# Shaping a nanobody against an antibiotic biosynthesis monooxygenase

How does a binder grip a surface that mixes oily side chains, charges and strands of backbone? Covering the oily parts pays, but any polar group buried along the way needs a new partner to replace water. That is the problem at this site on an antibiotic biosynthesis monooxygenase from Pseudomonadota, where strands and helices lie side by side.

Target sequence: MYGVMGKMKAQPGKRADLVAILLDATADMPGCRSYIVAEDLNDADAIWITEVWDDEASHKASLTLPDVKAAITKARPLIAGFESQTITRVLGGTGL

Starting nanobody: QVQLQESGGGLVQPGGSLRLSCAASGRIPDGENMSWFRQAPGKEREFVAVANRLYGLTFYADSVQGRFTVSRDDAKNTVYLQMNSLKPEDTAVYYCAITEVSGGKIDAKYWGQGTQVTVSS

Folding the sequences together gives this model.
């Protein structure tokens, strides 16, 4: 399984709006095993996104889905940038 | 080691357009991106653009926003910079780089040799 992990920074005051867009768009994606959006408890502008996919191809294909593309367009002005990004080989876990 | 080769620079009039290419030889580590930087005479090298591979997002320096477009072709291991509405201030050596995000910054690990862009009447 293919994992993507990142810490994203929202523009000041925009974190809740950004979270809402991300959660709405990611509800039904082929090959997605888990998609978790979390607020950072120590930085009011930061969110964490943890993703688990069947494979890298399923993750790349998700970026071309109409609902995902629309969400990226709507979210882009709310995003200040990224703090970190990492890919992983996911070996398993509860809920997968 | 990844090697980067830029091309497409040249002389162009103000208001003109150029398209830069950067081909990578070798594998780019997962989670790293190809980015564009530039250095004007007597100035420090500055960030221009990046296409974030994991999230499908693009980021631009304020000075080029709306005029430049970054894109990539994964099959050719190549990144492009479409530069429109060029100004004399865009005159610089343009560098391709392999970058990662660390501590909220875009850090370059490897650099190409650069391609000269000159905007002059």
């Amino acid at each position: 399984m293919y994992g993507v992990m990142g810490k994203m920074k929202a523009q000041p005051g925009k974190r809740a709006d950004l979270v809402a867009i991300l959660l709405d768009a990611t509800a039904d994606m082929p090959g997605c095993r888990s998609y978790i959006v979390a607020e950072d408890l120590n930085d009011a502008d930061a969110i964490w996104i943890t993703e688990v996919w069947d494979d890298e191809a399923s993750h790349k294909a998700s970026l071309t889905l109409p609902d995902v593309k629309a969400a990226i367009t709507k979210a882009r002005p709310l995003i200040a940038g990224f703090e970190s990004q990492t890919i992983t080989r996911v070996l398993g876990g509860t809920g997968l | 080691q990844v090697q980067l080769q830029e091309s497409g620079g040249g002389l162009v009039q103000p208001g003109g357009s150029l398209r830069l290419s950067c081909a990578a030889s070798g594998r780019i580590p997962d989670g790293e991106n190809m980015s564009w930087f530039r250095q004007a005479p007597g100035k420090e090298r500055e960030f221009v653009a990046v296409a974030n591979r994991l999230y499908g997002l693009t980021f631009y320096a304020d000075s080029v926003q709306g005029r430049f477009t970054v894109s990539r072709d994964d099959a050719k291991n190549t990144v492009y910079l479409q530069m429109n509405s060029l100004k004399p201030e865009d005159t610089a050596v343009y560098y391709c780089a392999i970058t990662e995000v660390s501590g909220g910054k875009i850090d370059a690990k490897y650099w190409g040799q650069g391609t000269q862009v000159t905007v002059s009447s």

All structures and binding effects here come from computation, with nothing measured. Numbering runs sequentially along each chain and follows no antibody scheme. Each mutant is made from, and compared with, the working design, the best one so far.

## Leu54 to Tyr

The binder's Leu54, in CDR2, rests on the target's Val4, Gln85 and Ile87, and makes a backbone hydrogen bond to target His59. What happens with Tyr here?

The change is predicted to be beneficial and enters the working design. Tyr keeps the hydrogen bond and trades contact with Val4 for packing against His59. Its longer, polar-tipped side chain may suit this partly polar patch.

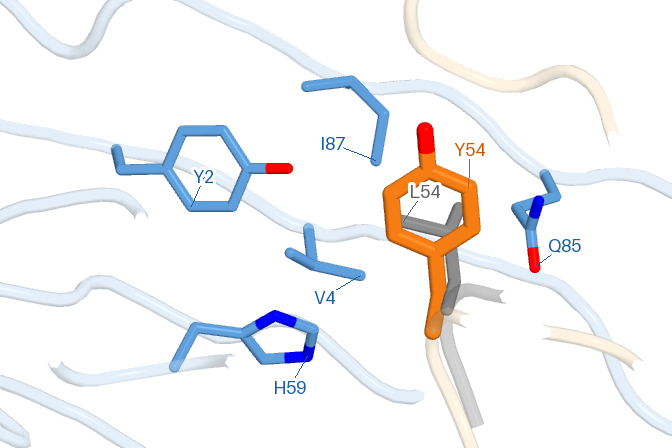
Binder Leu54 to Tyr near target Tyr2, Val4, His59, Gln85 and Ile87, with the old side chain gray, the new one orange and target residues blue. Each close-up shows one of several predicted models, with close polar atoms joined by dashes; only those that persist from model to model count as bonds in the text.

## Tyr54 to Asn, Gly56 to Trp

Binder Tyr54 lies against target His59, Gln85 and Ile87, while binder Gly56 grazes target Leu63 and Ile72. How does the design respond to Asn at 54 and Trp at 56?

The pair is predicted to be strongly deleterious. No reliable bound structure emerges, so there are no contacts to read and neither change can be singled out.

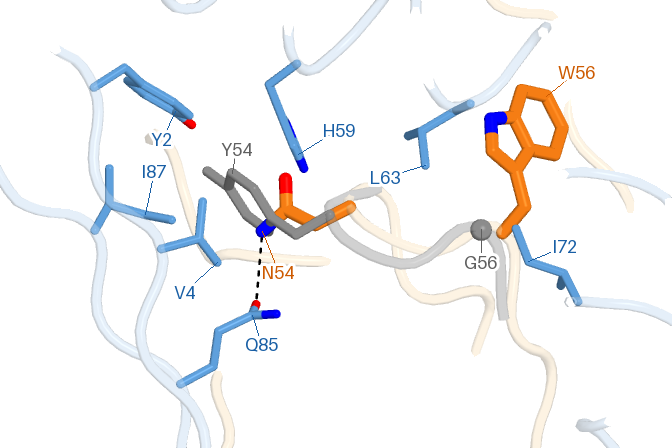
Binder Tyr54 to Asn and Gly56 to Trp near target His59, Leu63, Ile72, Gln85 and Ile87.

## Gly56 to Ala, Leu57 to Val

Next to the lightly touching Gly56, binder Leu57 sits against target Arg76, Ile79 and Phe82. What do Ala at 56 and Val at 57 bring?

Together they are predicted to be beneficial, and both are kept. Ala56 settles on target Leu63, while Val57 retains Arg76 and Phe82 but leaves Ile79. Two compact hydrophobic groups may fit the helices better, though their contributions cannot be separated.

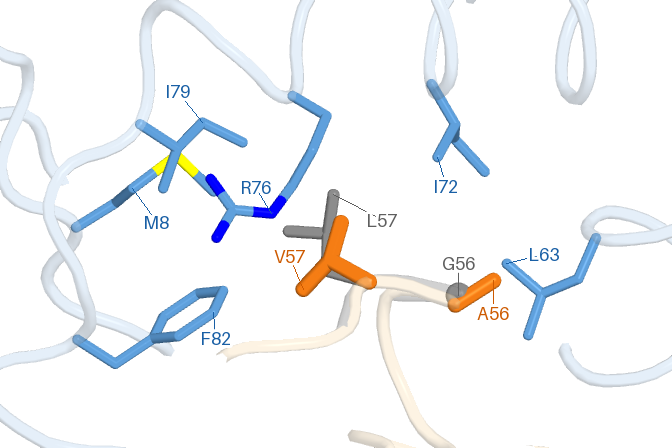
Binder Gly56 to Ala and Leu57 to Val near target Leu63, Ile72, Arg76, Ile79 and Phe82.

## Tyr54 to Asn

What if Asn alone replaces binder Tyr54, which covers target His59, Gln85 and Ile87?

A deleterious effect is predicted. Asn gains hydrogen bonds to target Tyr2 and Gln85 but stops packing on His59 and Ile87, and binder Gly31 loses its backbone bond to Gln85. The new bonds apparently do not repay those losses. The damage is milder than with Trp56 present, which casts suspicion on that bulky residue, although the working design has since changed.

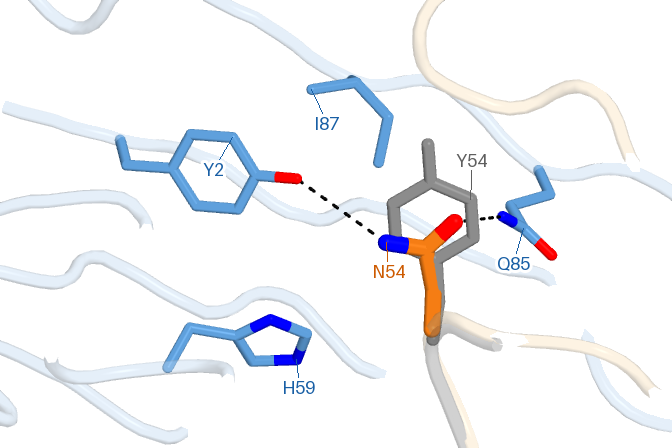
Binder Tyr54 to Asn near target Tyr2, His59, Gln85 and Ile87.

## Val57 to Pro

Binder Val57 contacts target Arg76 and Phe82. How does the similarly sized Pro fare?

This mutant is predicted to be severely deleterious, and its placement on the target is uncertain. Pro restricts the backbone and lacks an amide hydrogen, so it may distort CDR2.

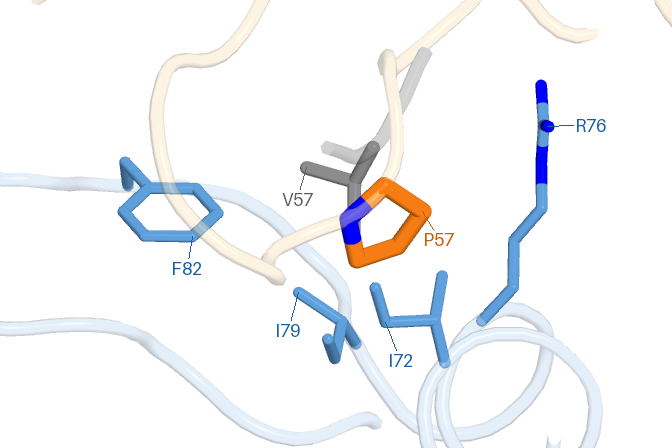
Binder Val57 to Pro near target Ile72, Arg76, Ile79 and Phe82.

## Gly103 to Lys, Gly104 to Val

In the binder's CDR3, Gly103 and Gly104 both hydrogen-bond to target Glu83, backbone to backbone. What follows when they become Lys and Val, respectively?

The prediction is deleterious. Neither new residue holds a steady contact, and Lys forms no salt bridge with Glu83. The loop may need glycine's flexibility at one or both positions to meet the strand.

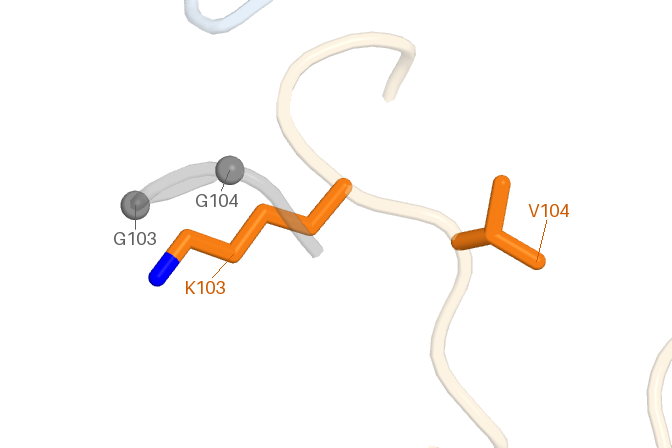
Binder Gly103 to Lys and Gly104 to Val, with the old binder laid onto the new pose and no target residue close enough to draw.

## Phe59 to Tyr

Binder Phe59 nestles against target Arg76, Ile79, Gly81 and Phe82. What difference does the hydroxyl of Tyr make?

It is predicted to be strongly deleterious. The ring keeps three of its partners but loses Arg76, and binder Thr58 loses its backbone hydrogen bond to that same arginine. Accommodating the hydroxyl probably shifts this stretch away from the helix.

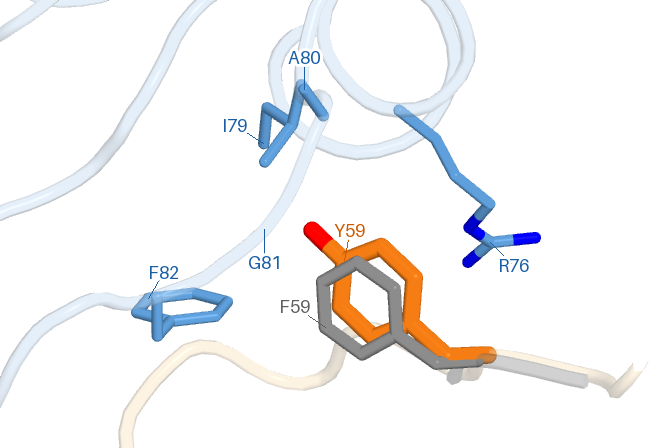
Binder Phe59 to Tyr near target Arg76, Ile79, Ala80, Gly81 and Phe82.

## Ile106 to Tyr

Binder Ile106, in CDR3, has no lasting contact with the target. Does changing it to Tyr matter?

The change is predicted to be beneficial and is carried forward. Tyr also stays clear of the target, while binder Val101 and Gly104 lose their contacts with target Glu83. The contacts do not explain the gain.

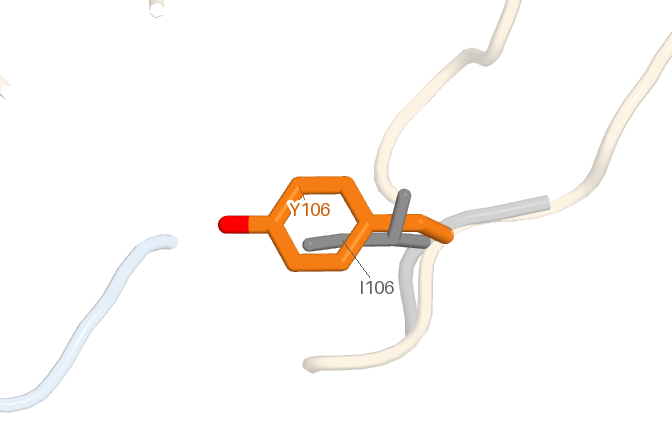
Binder Ile106 to Tyr, with no target residue close enough to draw.

## Phe59 to Pro

What happens when Pro replaces binder Phe59, the ring against target Arg76, Ile79, Gly81 and Phe82?

The predicted effect is highly deleterious. Pro makes no steady contact, and the bond from binder Thr58 to Arg76 disappears again. Binder Ala56 and Val57 pick up target Ile72 and Ile79, respectively, without rescuing the design. As with Tyr59, the hold on Arg76 seems to depend on Phe.

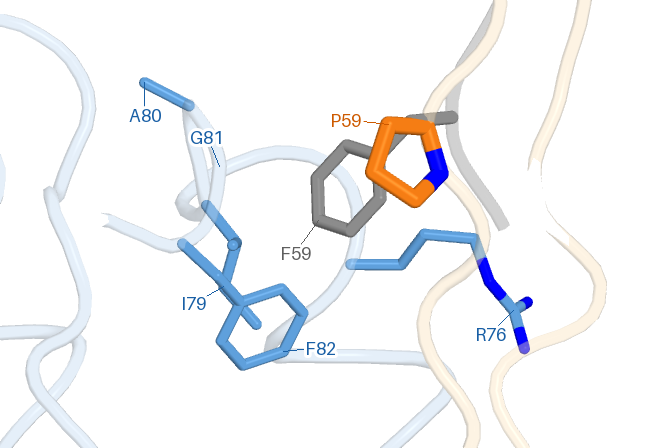
Binder Phe59 to Pro near target Arg76, Ile79, Ala80, Gly81 and Phe82.

## Tyr54 to Gln

How does Gln compare with binder Tyr54 against target His59, Gln85 and Ile87?

Gln is predicted to be deleterious. It keeps all those partners and adds target Val4, but as with Asn, binder Gly31 loses its bond to Gln85. A flexible amide may hold this region less firmly than Tyr does.

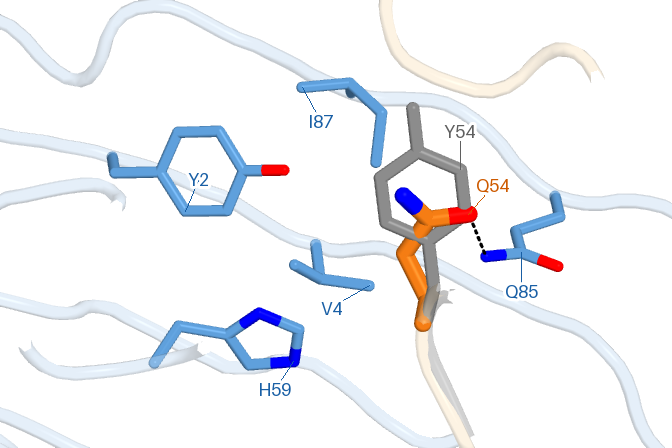
Binder Tyr54 to Gln near target Tyr2, Val4, His59, Gln85 and Ile87.

## Tyr54 to Trp, Ser102 to Glu

Binder Tyr54 spans target His59, Gln85 and Ile87, and binder Ser102 brushes target Glu83. What comes of Trp at 54 with Glu at 102?

The combination is predicted to be deleterious. Trp reaches target Val4, Gly6, Ile49 and Phe82 and hydrogen-bonds to Glu51, but leaves His59 and Ile87. Binder Tyr55 also slips off Phe82 and Gln85, while Glu102 only skims the acidic Glu83 and its neighbor Ser84. Either the rearrangement or the added charge could be responsible.

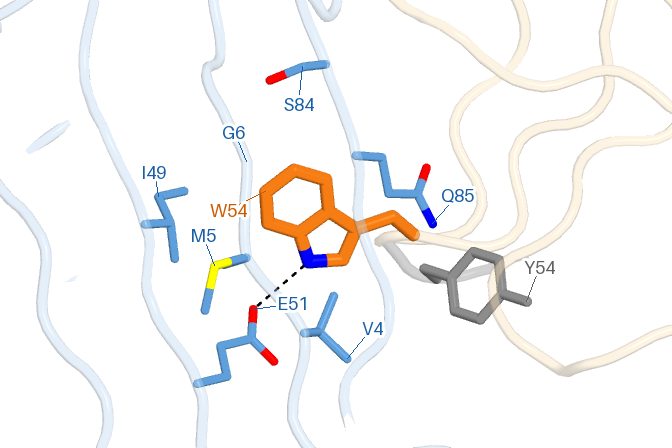
Binder Tyr54 to Trp near target Val4, Gly6, Ile49, Glu51 and Gln85.

## Tyr54 to Phe

Binder Tyr54 presents its ring to target His59, Gln85 and Ile87. What is the effect of Phe, the same ring without a hydroxyl?

The loss of that one oxygen is predicted to be strongly deleterious. Phe touches the same residues, but binder Gly31 again loses its bond to Gln85, despite new polar contacts elsewhere. The hydroxyl seems important, though the contacts do not account for so large a drop.

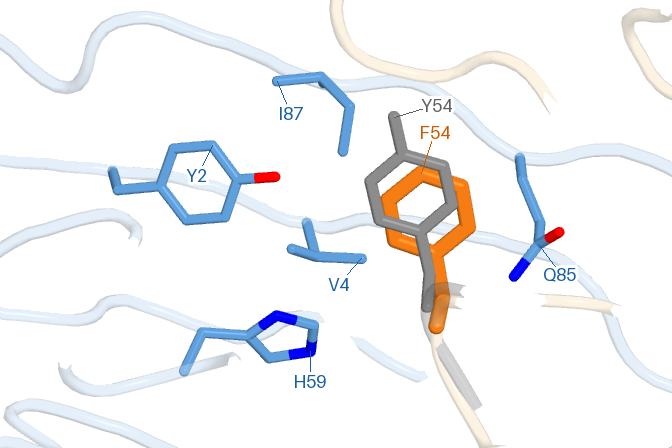
Binder Tyr54 to Phe near target Tyr2, Val4, His59, Gln85 and Ile87.

## Asn33 to Leu

Binder Asn33, in CDR1, just reaches target Gln85. What does Leu do in its place?

Leu is predicted to be beneficial and joins the working design. It touches Gln85 just as lightly. Elsewhere, binder Gly104 gains a backbone bond with target Phe82, and binder Tyr54 stops packing on Gln85. The benefit may be indirect, through the positioning of the loops.

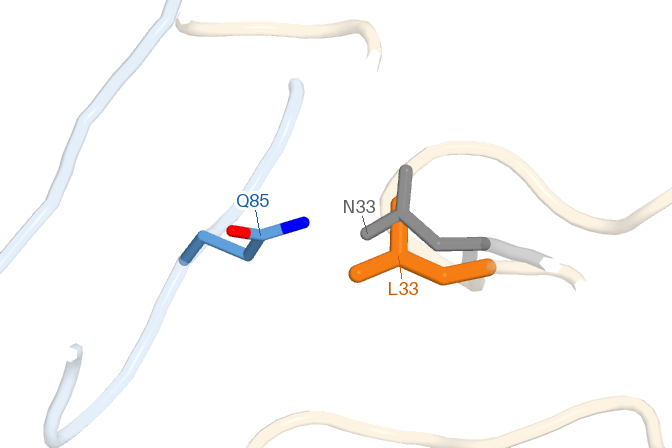
Binder Asn33 to Leu near target Gln85.

## Arg53 to Ser

Binder Arg53 makes glancing contact with target Glu56 and Leu63. How does the small, uncharged Ser compare?

The swap is predicted to be neutral, and the working design keeps Arg. Ser still grazes Leu63, while a salt bridge from binder framework residue Asp74 to target Lys60 disappears. Neither that bridge nor the arginine appears to contribute much.

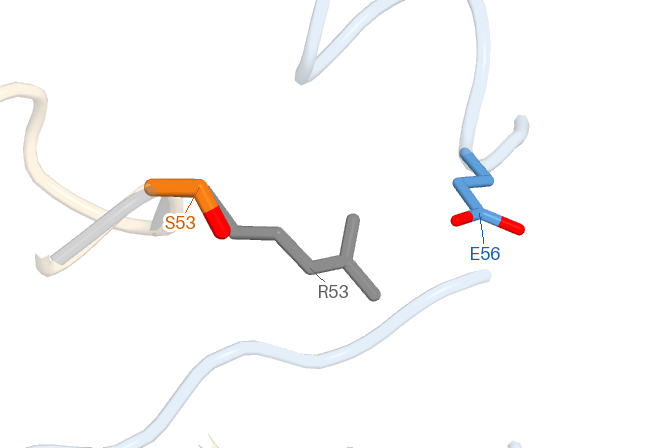
Binder Arg53 to Ser near target Glu56.

## Val101 to Asp

Binder Val101 lies along the target strand at Phe82, Ser84 and Gln85. What happens with Asp?

A large deleterious effect is predicted. Asp still touches Phe82 and hydrogen-bonds to its backbone, but loses Ser84 and Gln85. Binder Gly103 switches its backbone partner from target Glu83 to Phe82, and binder Tyr55 loses a bond to the backbone of target Gly6. Partly burying a carboxylate near Glu83 likely costs more than the new bond returns.

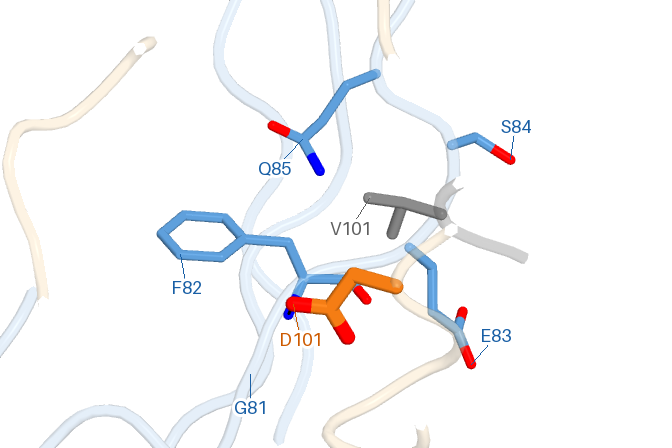
Binder Val101 to Asp near target Gly81, Phe82, Glu83, Ser84 and Gln85.

## Gly31 to Thr, Leu33 to Gln

Binder Gly31 hydrogen-bonds through its backbone to target Gln85, which binder Leu33 lightly touches. How do Thr at 31 and Gln at 33 fare?

They are predicted to be strongly deleterious. Neither stays in contact with the target. Losing the Gly31 bond echoes several mutants at position 54, but removing Leu33 may matter too.

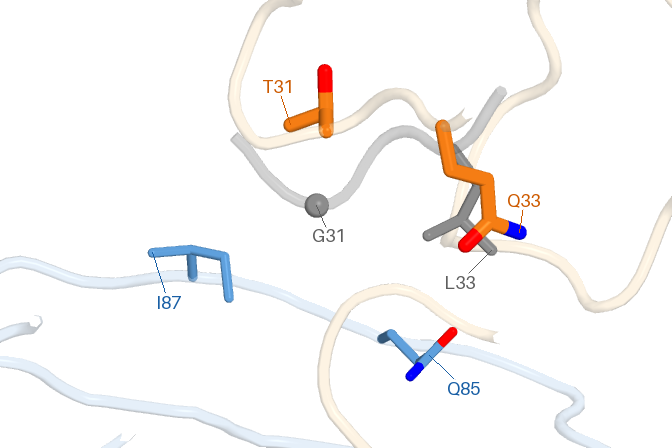
Binder Gly31 to Thr and Leu33 to Gln near target Gln85 and Ile87.

## Gly104 to Glu

Binder Gly104 now pairs its backbone with that of target Phe82. What does Glu do here?

This change is predicted to be deleterious, and Glu finds no steady partner. Together with the earlier mutant containing Val104, it suggests that a side chain hinders the loop's approach. Repulsion from target Glu83 could add to the cost.

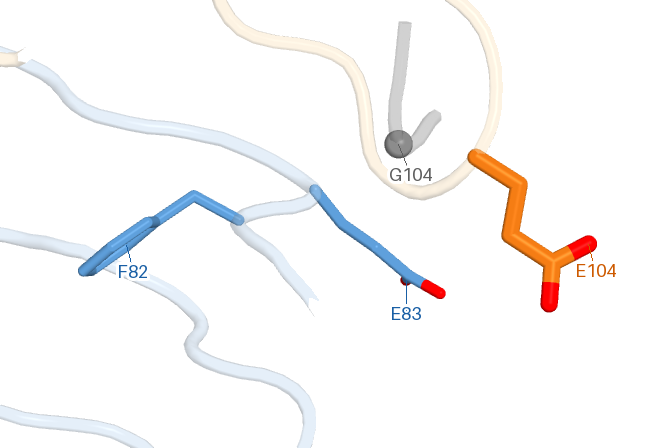
Binder Gly104 to Glu near target Phe82 and Glu83.

## The resulting design

The best design carries Asn33 to Leu, Leu54 to Tyr, Gly56 to Ala, Leu57 to Val and Ile106 to Tyr. It is predicted to bind far better than the starting nanobody, with a confidently modelled interface.

Final sequence: QVQLQESGGGLVQPGGSLRLSCAASGRIPDGELMSWFRQAPGKEREFVAVANRYYAVTFYADSVQGRFTVSRDDAKNTVYLQMNSLKPEDTAVYYCAITEVSGGKYDAKYWGQGTQVTVSS

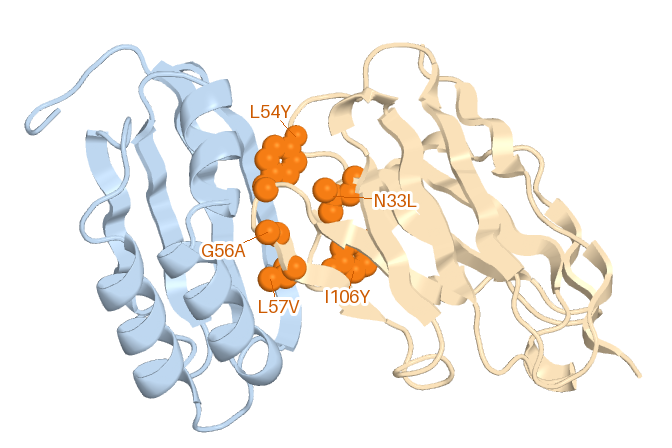
The final complex, with the target pale blue, the binder pale orange and side chains that differ from the start as orange spheres.

## What this target wants

The predictions favor a binder anchored by two specific CDR2 rings: Tyr54 against target His59 and Ile87, and Phe59 against target Arg76, Ile79, Gly81 and Phe82. Between them, the compact pair Ala56 and Val57 meets target Leu63 and Arg76. Binder Tyr55 also touches target Phe82 and Gln85, but was never varied.

Along the target's strand from Phe82 to Gln85, they favor uncharged Val at binder position 101 and glycines at 31, 103 and 104, which offer backbone hydrogen bonds. Leu33 and Tyr106 help despite little or no direct contact, and position 53 tolerates Arg or Ser.

They disfavor Pro at 57 or 59, acidic side chains at 101 or 104, amides at 54, and possibly bulk at 56. Even exchanging Tyr and Phe is predicted to be costly: position 54 wants the hydroxyl, and position 59 does better without it.